# Editing an antibody against a cyanobacterial ester cyclase

Target, an ester cyclase from Cyanophyceae: MSDLTNKEIVAVFFEIYNNKDYQAMYRYFVPNYYDHSLPQVRSIEDAIAILKKTHASFPDIQVRIDDLIEEDNKVVFRGRFTGTQLGEFAGFPPSGLRVEFEALEIFKLENQKITASWGYWPMTEIIRQINQPSV

Starting antibody Fv, numbered sequentially along each chain: VH: EVQLQQSGAELVKAGASVKLSCPASGLTYDDFNIHWVKQRPEQGLEWIGRINLDDGFTKFDPKFQGKATITADTSSNTAYLQLSSLTSEDTAVYYCARDSDLLLAYWGQGTTLTVSS VL: DIQMTQSSSSFSVSLGDRVTITCKATEDIFVLVAWYQQKPGSAPRLLISGFGGRRTGVPSRFSGSGSGKDYTLSITSLQTEDVATYYCQQLSGQPRTFGGGTKLEIK

Predicted structure:
């Protein structure tokens, strides 16, 4: 088993995300994973719960990696998400509208596992897209 | 022991539709995907799409849009591939496969579809 | 869509040969590649992934390597049971496209 680079581990995680293979996340995240941008996420189980909630709101969501930048033990991800709001999101009922947005995440890695992250997601723009006036 | 027992061979007239089945059995997973792969005689493998058995949502190759529909019955862990408006180009073996860690680790035996004029 | 190109559709090989099968992606796939073996009349069999290595039960003479857009499957000391068609598949994007296949044929 060859070691992966930190960028490669992050890329594998986003394919796990696209595949909804939550069990596979345990291979690439430490048990006490710490999301600096989501105060309720302090374990891998918490992270999985957040992903399940996102997938419930946007069941067809997919991410494309546009950029991965590594410095020391951190990887900066920039990616493009597309999906359809088919569940409640941020207090808004299902709209059936398609979303497309760019997001950033910084991942910290140690010993072939993600230990922490900082996420920067365009919530105002996502809400604008799902809250379009109907005719 | 994960098992994918595909439905038997089909001979179907051009213009008709067919629905192929892939009941899965074996170890239970909380979340997993069933994929469909086409292989025409003496040709390579083509990924058609996948369905997540937990929530029923699909993704498929745009080349099959309007041709293929992927559905599932989550109570029986069965995935289905429906092909419409059949032509000779649809004559192929159709495999279902179950992923494990993103990889198509478990394959059904394939269902041979023959489309007659 | 990400396309996968296997530059050779077939190789004439001899037992004991070292064989290298290549696959090129149209964009970086970050080692998100899988390799499959298929014998006539049978379903494909997963051999190796770029990120998880060789699957249990796959002989040690099989190895995978590569990064970026360029990936290889190598077989050292070819055996009779290795005569098959080999496919790569990218897992980085949707659709999850296969390469065209490389068939090994005994001289």

All structures and binding effects here are model predictions, and experiments might show otherwise.

## The aromatic contacts

Q: Light-chain Phe51 rests on the target's Leu4 and Val12, and light-chain Leu91 grazes its Glu15. Does F51Q/L91S cost us any binding?

A: Yes, predicted binding drops sharply, and no reliable pose emerges. Both side chains turn polar, which probably suits the greasy Leu4 and Val12 patch poorly.

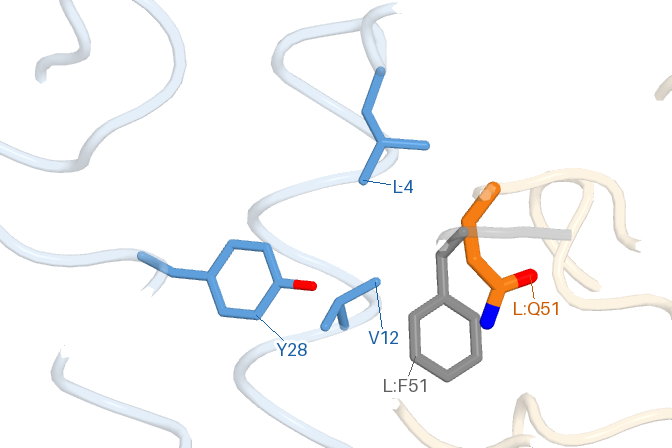
Light-chain F51Q near the target's Leu4, Val12 and Tyr28, with the old side chain gray, the new one orange and target residues blue. Each close-up shows one of several predicted models, with close polar atoms joined by dashes; only those that persist from model to model count as bonds in the text.

Q: Heavy-chain Phe57 lies against the target's Pro59 and Leu86, while heavy-chain Asp99 hydrogen-bonds to its Asn19 near the like-charged Asp21. True or false: F57L/D99F binds less tightly than the running best.

A: True, by a wide predicted margin. The pose becomes uncertain. Removing a ring from a nonpolar patch and putting one in a polar site could each be responsible.

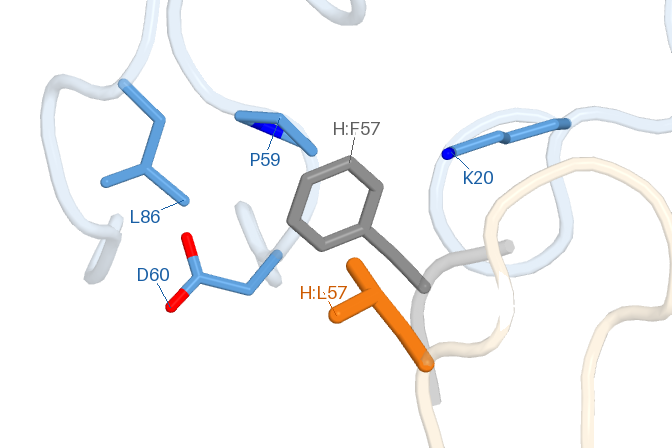
Heavy-chain F57L near the target's Pro59 and Leu86.

Q: Light-chain Phe30 covers the target's Ala11, Ile65 and Leu68, and light-chain Ser92 skims its Glu15. What is the effect of F30V/S92R?

A: Negative, and strongly so in the prediction, with no dependable pose. Valine may be too short to cover the patch, or arginine may crowd the interface.

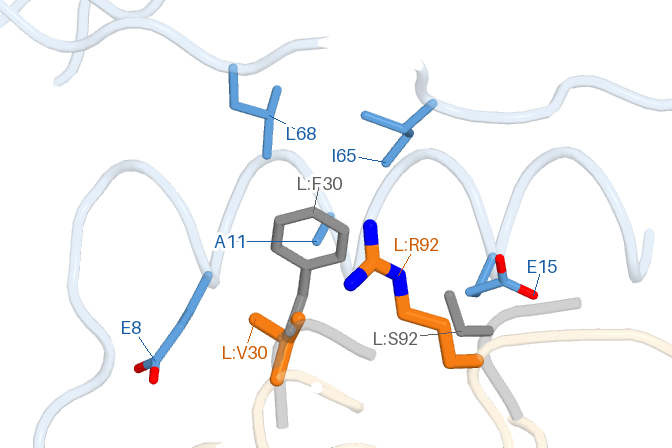
Light-chain F30V/S92R near the target's Ala11, Glu15, Ile65 and Leu68.

## Asn19 and the neighboring helix face

Q: Heavy-chain Arg50 hydrogen-bonds to the target's Asn18 backbone, and heavy-chain Asp99 to its Asn19. Is R50K/D99N harmful or helpful?

A: Neither, apparently: predicted binding is about level, so the running best stays. Lys50 bonds to the target's Asn19, while Asn99 hardly reaches it. Heavy-chain Leu102 gains a backbone bond to the target's Asp21, and heavy-chain Asp31 loses its contact with Tyr22. Gains and losses may cancel.

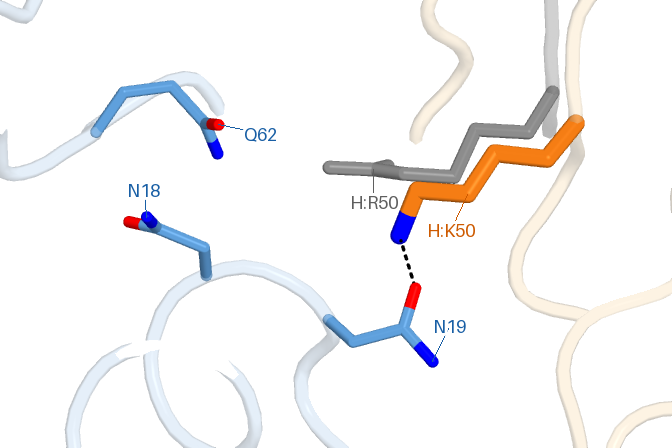
Heavy-chain R50K near the target's Asn18 and Asn19.

Q: Light-chain Leu32 sits against the target's Ala11, Val12 and Glu15. Would L32M, together with heavy-chain R50K at the Asn18 backbone contact, be preferred over the running best?

A: No, the running best is predicted to bind better. Lys50 bonds to the target's Asn19 backbone, Met32 misses Ala11, and the Tyr22 contact goes again. Since R50K was tolerated with another partner, suspicion falls on methionine fitting less snugly than branched leucine.

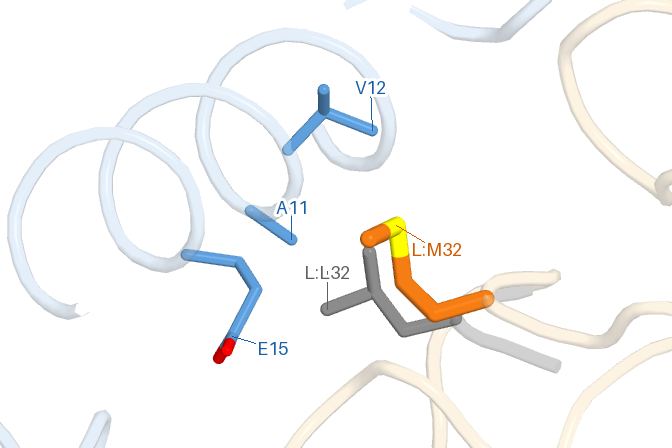
Light-chain L32M near the target's Ala11, Val12 and Glu15.

Q: Heavy-chain Leu102 nestles against the target's Glu15, Ile16 and Asn19, and light-chain Ser92 brushes its Glu15. Do we pay for heavy-chain L102N with light-chain S92P?

A: No cost; predicted binding holds, and the running best stays. Asn102 still touches the target's Glu15 and Ile16 and adds hydrogen bonds to Asn19 and, through its own backbone, Asp21. Pro92 remains marginal. Polar bonds may make up for leucine's hydrophobic surface.

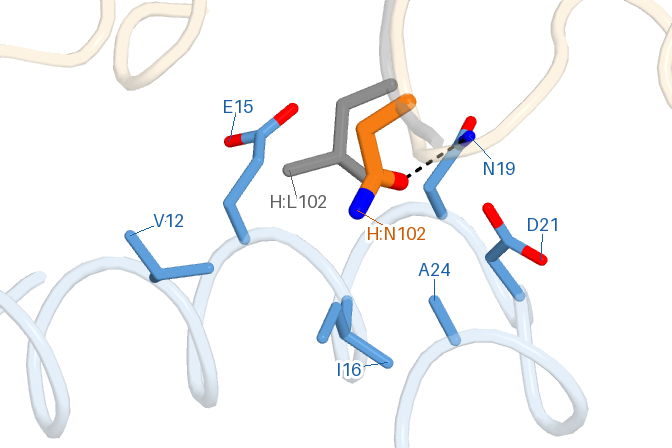
Heavy-chain L102N near the target's Glu15, Ile16, Asn19 and Asp21.

Q: Heavy-chain Asn33 hydrogen-bonds to the side chain and backbone of the target's Asn19, and light-chain Phe30 covers the Ala11 patch. True or false: heavy-chain N33D with light-chain F30L weakens binding.

A: True; the predicted loss is large and the pose unresolved. Aspartate cannot donate hydrogen bonds as asparagine does, and position 30 again loses its ring. Either could matter.

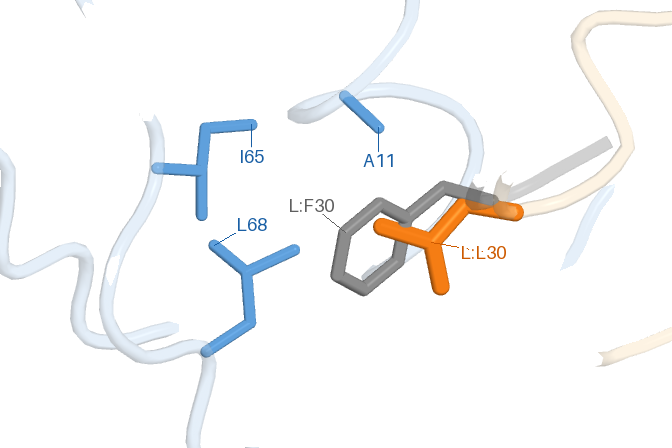
Light-chain F30L near the target's Ala11, Ile65 and Leu68.

## CDR-H2 and the target's loops

Q: Heavy-chain Asn52 only grazes the target's Asn19 and Lys20, while light-chain Phe30 covers its Ala11, Ile65 and Leu68. What verdict describes heavy-chain N52F with light-chain F30Y?

A: Positive. Predicted binding improves, and this becomes the running best. Phe52 lies against the target's Lys20, Tyr30 keeps Ala11 and Leu68 but not Ile65, and heavy-chain Leu102 gains a backbone bond to Asp21. A ring plausibly suits lysine's hydrocarbon stem, though neither edit can take sole credit.

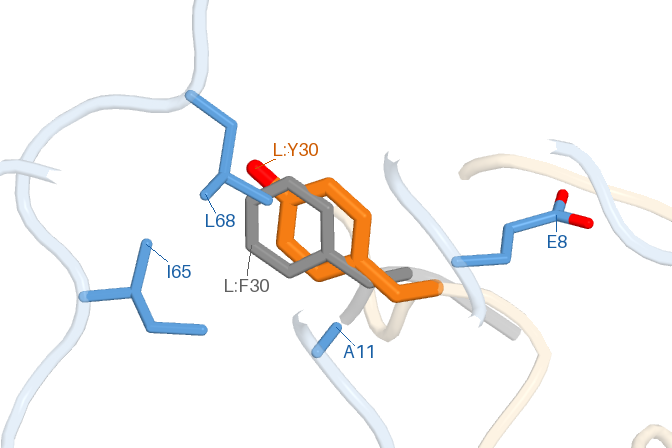
Light-chain F30Y near the target's Ala11, Ile65 and Leu68.

Q: Heavy-chain Phe52 now leans on the target's Lys20, and light-chain Leu91 skims its Glu15. Does heavy-chain F52D with light-chain L91T help or harm?

A: It apparently harms, with far weaker predicted binding and no trustworthy pose. An acid beside lysine sounds attractive, but heavy-chain Asp55 already supplies one, and the ring is gone. Shrinking Leu91 may also contribute.

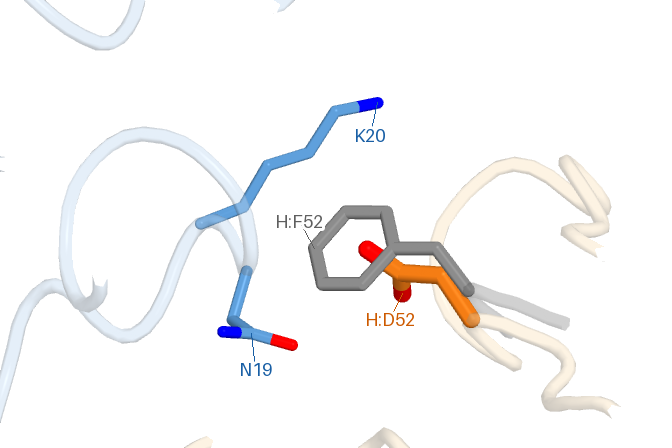
Heavy-chain F52D near the target's Asn19 and Lys20.

Q: Heavy-chain Phe52 meets the target's Lys20, and heavy-chain Phe57 its Pro59 and Leu86. Would we choose F52W/F57L over the running best?

A: No, it is predicted to bind less well. Trp52 keeps the target's Lys20, but Leu57 trades Pro59 and Leu86 for Asp60. Heavy-chain Asn33 loses a bond to Asn19, and heavy-chain Arg50 its bond to Asn18. The changed bulk may unsettle this polar network.

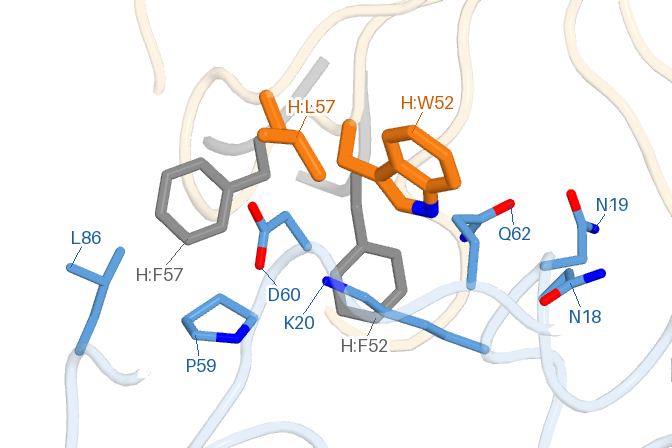
Heavy-chain F52W/F57L near the target's Lys20, Pro59, Asp60 and Leu86.

Q: Heavy-chain Phe57 touches the target's Pro59 and Leu86, and heavy-chain Asp99 bonds to its Asn19. Is any binding lost with F57Y/D99S?

A: Yes, a great deal, by prediction. Tyr57 keeps the target's Pro59 but swaps Leu86 for Asp60. Ser99 makes no lasting contact, and heavy-chain Asn33 loses a bond to Asn19. Serine may be too short here, and tyrosine's hydroxyl may draw the ring away from Leu86.

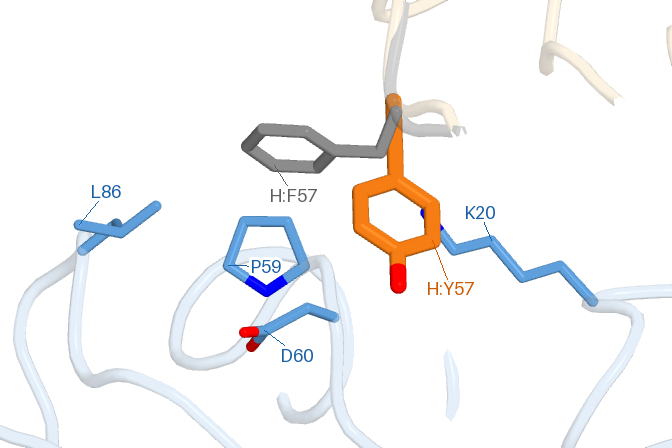
Heavy-chain F57Y near the target's Pro59, Asp60 and Leu86.

## Charges and the rim

Q: Heavy-chain Lys59 rests on the target's Gln62, which light-chain Gln94 just brushes. True or false: heavy-chain K59R with light-chain Q94R binds less tightly than the running best.

A: True, according to the prediction. Yet Arg59 adds a bond to the target's Asp60 backbone, and Arg94 forms a salt bridge with Glu15 and bonds to Gln62 and the Asn18 backbone. Although heavy-chain Asn33 loses a bond to Asn19, the contacts do not readily explain the decline.

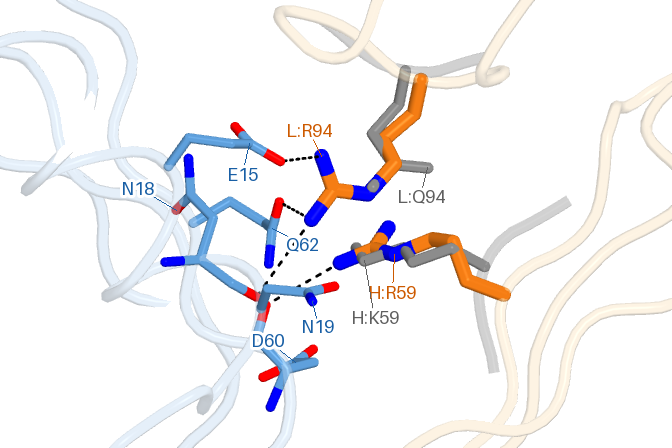
Heavy-chain K59R and light-chain Q94R near the target's Glu15, Asn18, Asp60 and Gln62.

Q: Light-chain Leu32 fits against the target's Ala11, Val12 and Glu15, while light-chain Gly53 has no stable contact. How does L32F/G53D affect binding?

A: Negatively. The predicted drop is steep, and no convincing pose remains. Phenylalanine may be too bulky against this helix, or the loop may need glycine's flexibility.

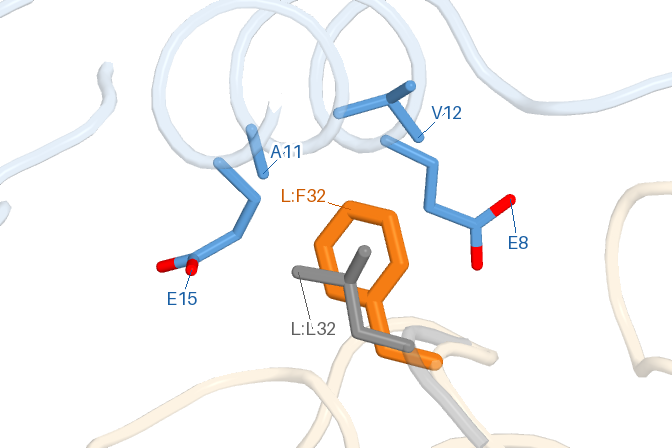
Light-chain L32F near the target's Ala11, Val12 and Glu15.

Q: Heavy-chain Asp31 only just reaches the target's Tyr22 and Lys52, and light-chain Gly52 makes no regular contact. Is heavy-chain D31E with light-chain G52S harmful or helpful?

A: Helpful, apparently: predicted binding rises, making this the running best. Glu31 lies against the target's Tyr22 and forms a salt bridge with Lys52, while Ser52 grazes Met1 and Arg27. Glutamate's extra reach is the likely reason, though this step does not separate the edits.

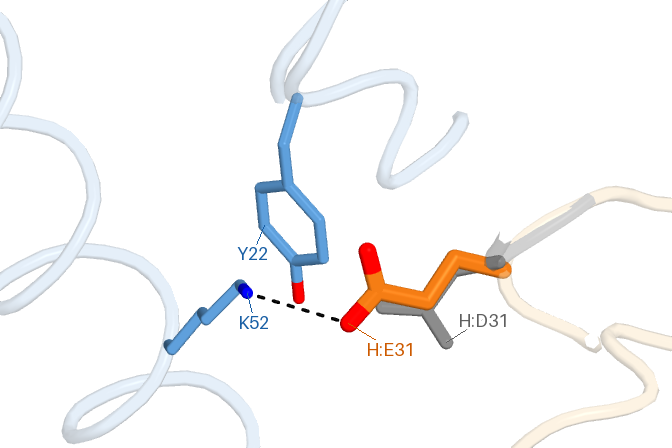
Heavy-chain D31E near the target's Tyr22 and Lys52.

Q: Heavy-chain Asp101 forms a salt bridge with the target's Arg27 and a backbone bond to its like-charged Asp21. Light-chain Gly93 has no firm contact. Would heavy-chain D101A with light-chain G93N beat the running best?

A: No, the running best is predicted to bind far better. Ala101 scarcely meets the target's Asp21 or Arg27, Asn93 grazes Arg64, and heavy-chain Glu31 loses its bridge to Lys52. The Arg27 bridge probably outweighs any repulsion from Asp21, though replacing glycine may also hurt.

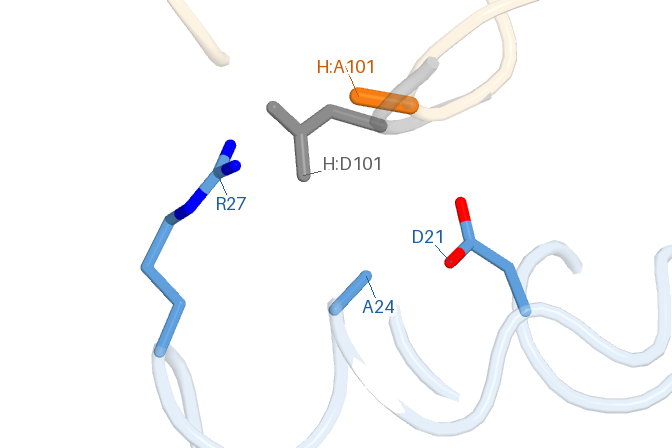
Heavy-chain D101A near the target's Asp21 and Arg27.

## The whole interface

The best design carries heavy-chain D31E/N52F and light-chain F30Y/G52S. It is predicted to bind far better than the start, with a confidently modelled interface.

Its sequence: VH: EVQLQQSGAELVKAGASVKLSCPASGLTYDEFNIHWVKQRPEQGLEWIGRIFLDDGFTKFDPKFQGKATITADTSSNTAYLQLSSLTSEDTAVYYCARDSDLLLAYWGQGTTLTVSS VL: DIQMTQSSSSFSVSLGDRVTITCKATEDIYVLVAWYQQKPGSAPRLLISGFSGRRTGVPSRFSGSGSGKDYTLSITSLQTEDVATYYCQQLSGQPRTFGGGTKLEIK

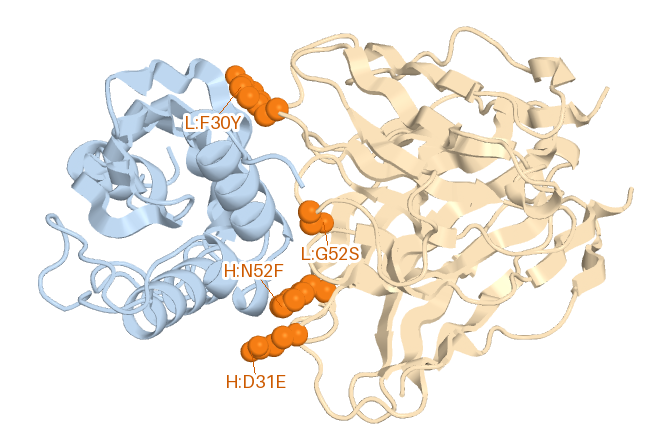
The final complex, with the target pale blue, the binder pale orange and side chains that differ from the start as orange spheres.

Edits came in pairs, so single-position preferences are inferences. The predictions favor a polar center, with heavy-chain Asn33, Arg50 and Asp99 and light-chain Arg96 hydrogen-bonding around the target's Asn18 and Asn19. Heavy-chain position 102 appears to accept leucine or asparagine.

Around this center, they favor rings: light-chain Tyr30 on the target's Ala11 and Leu68, light-chain Phe51 on Leu4 and Val12, heavy-chain Phe52 on Lys20, and heavy-chain Phe57 on Pro59 and Leu86. Light-chain position 32 seems best kept as leucine. Heavy-chain acids at 31, 55 and 101 pair with the target's Lys52, Lys20 and Arg27, and light-chain Arg96 with its Glu15.

The predictions argue against replacing those rings with small or aliphatic side chains, removing the acid facing the target's Arg27, or adding arginines merely to gain contacts.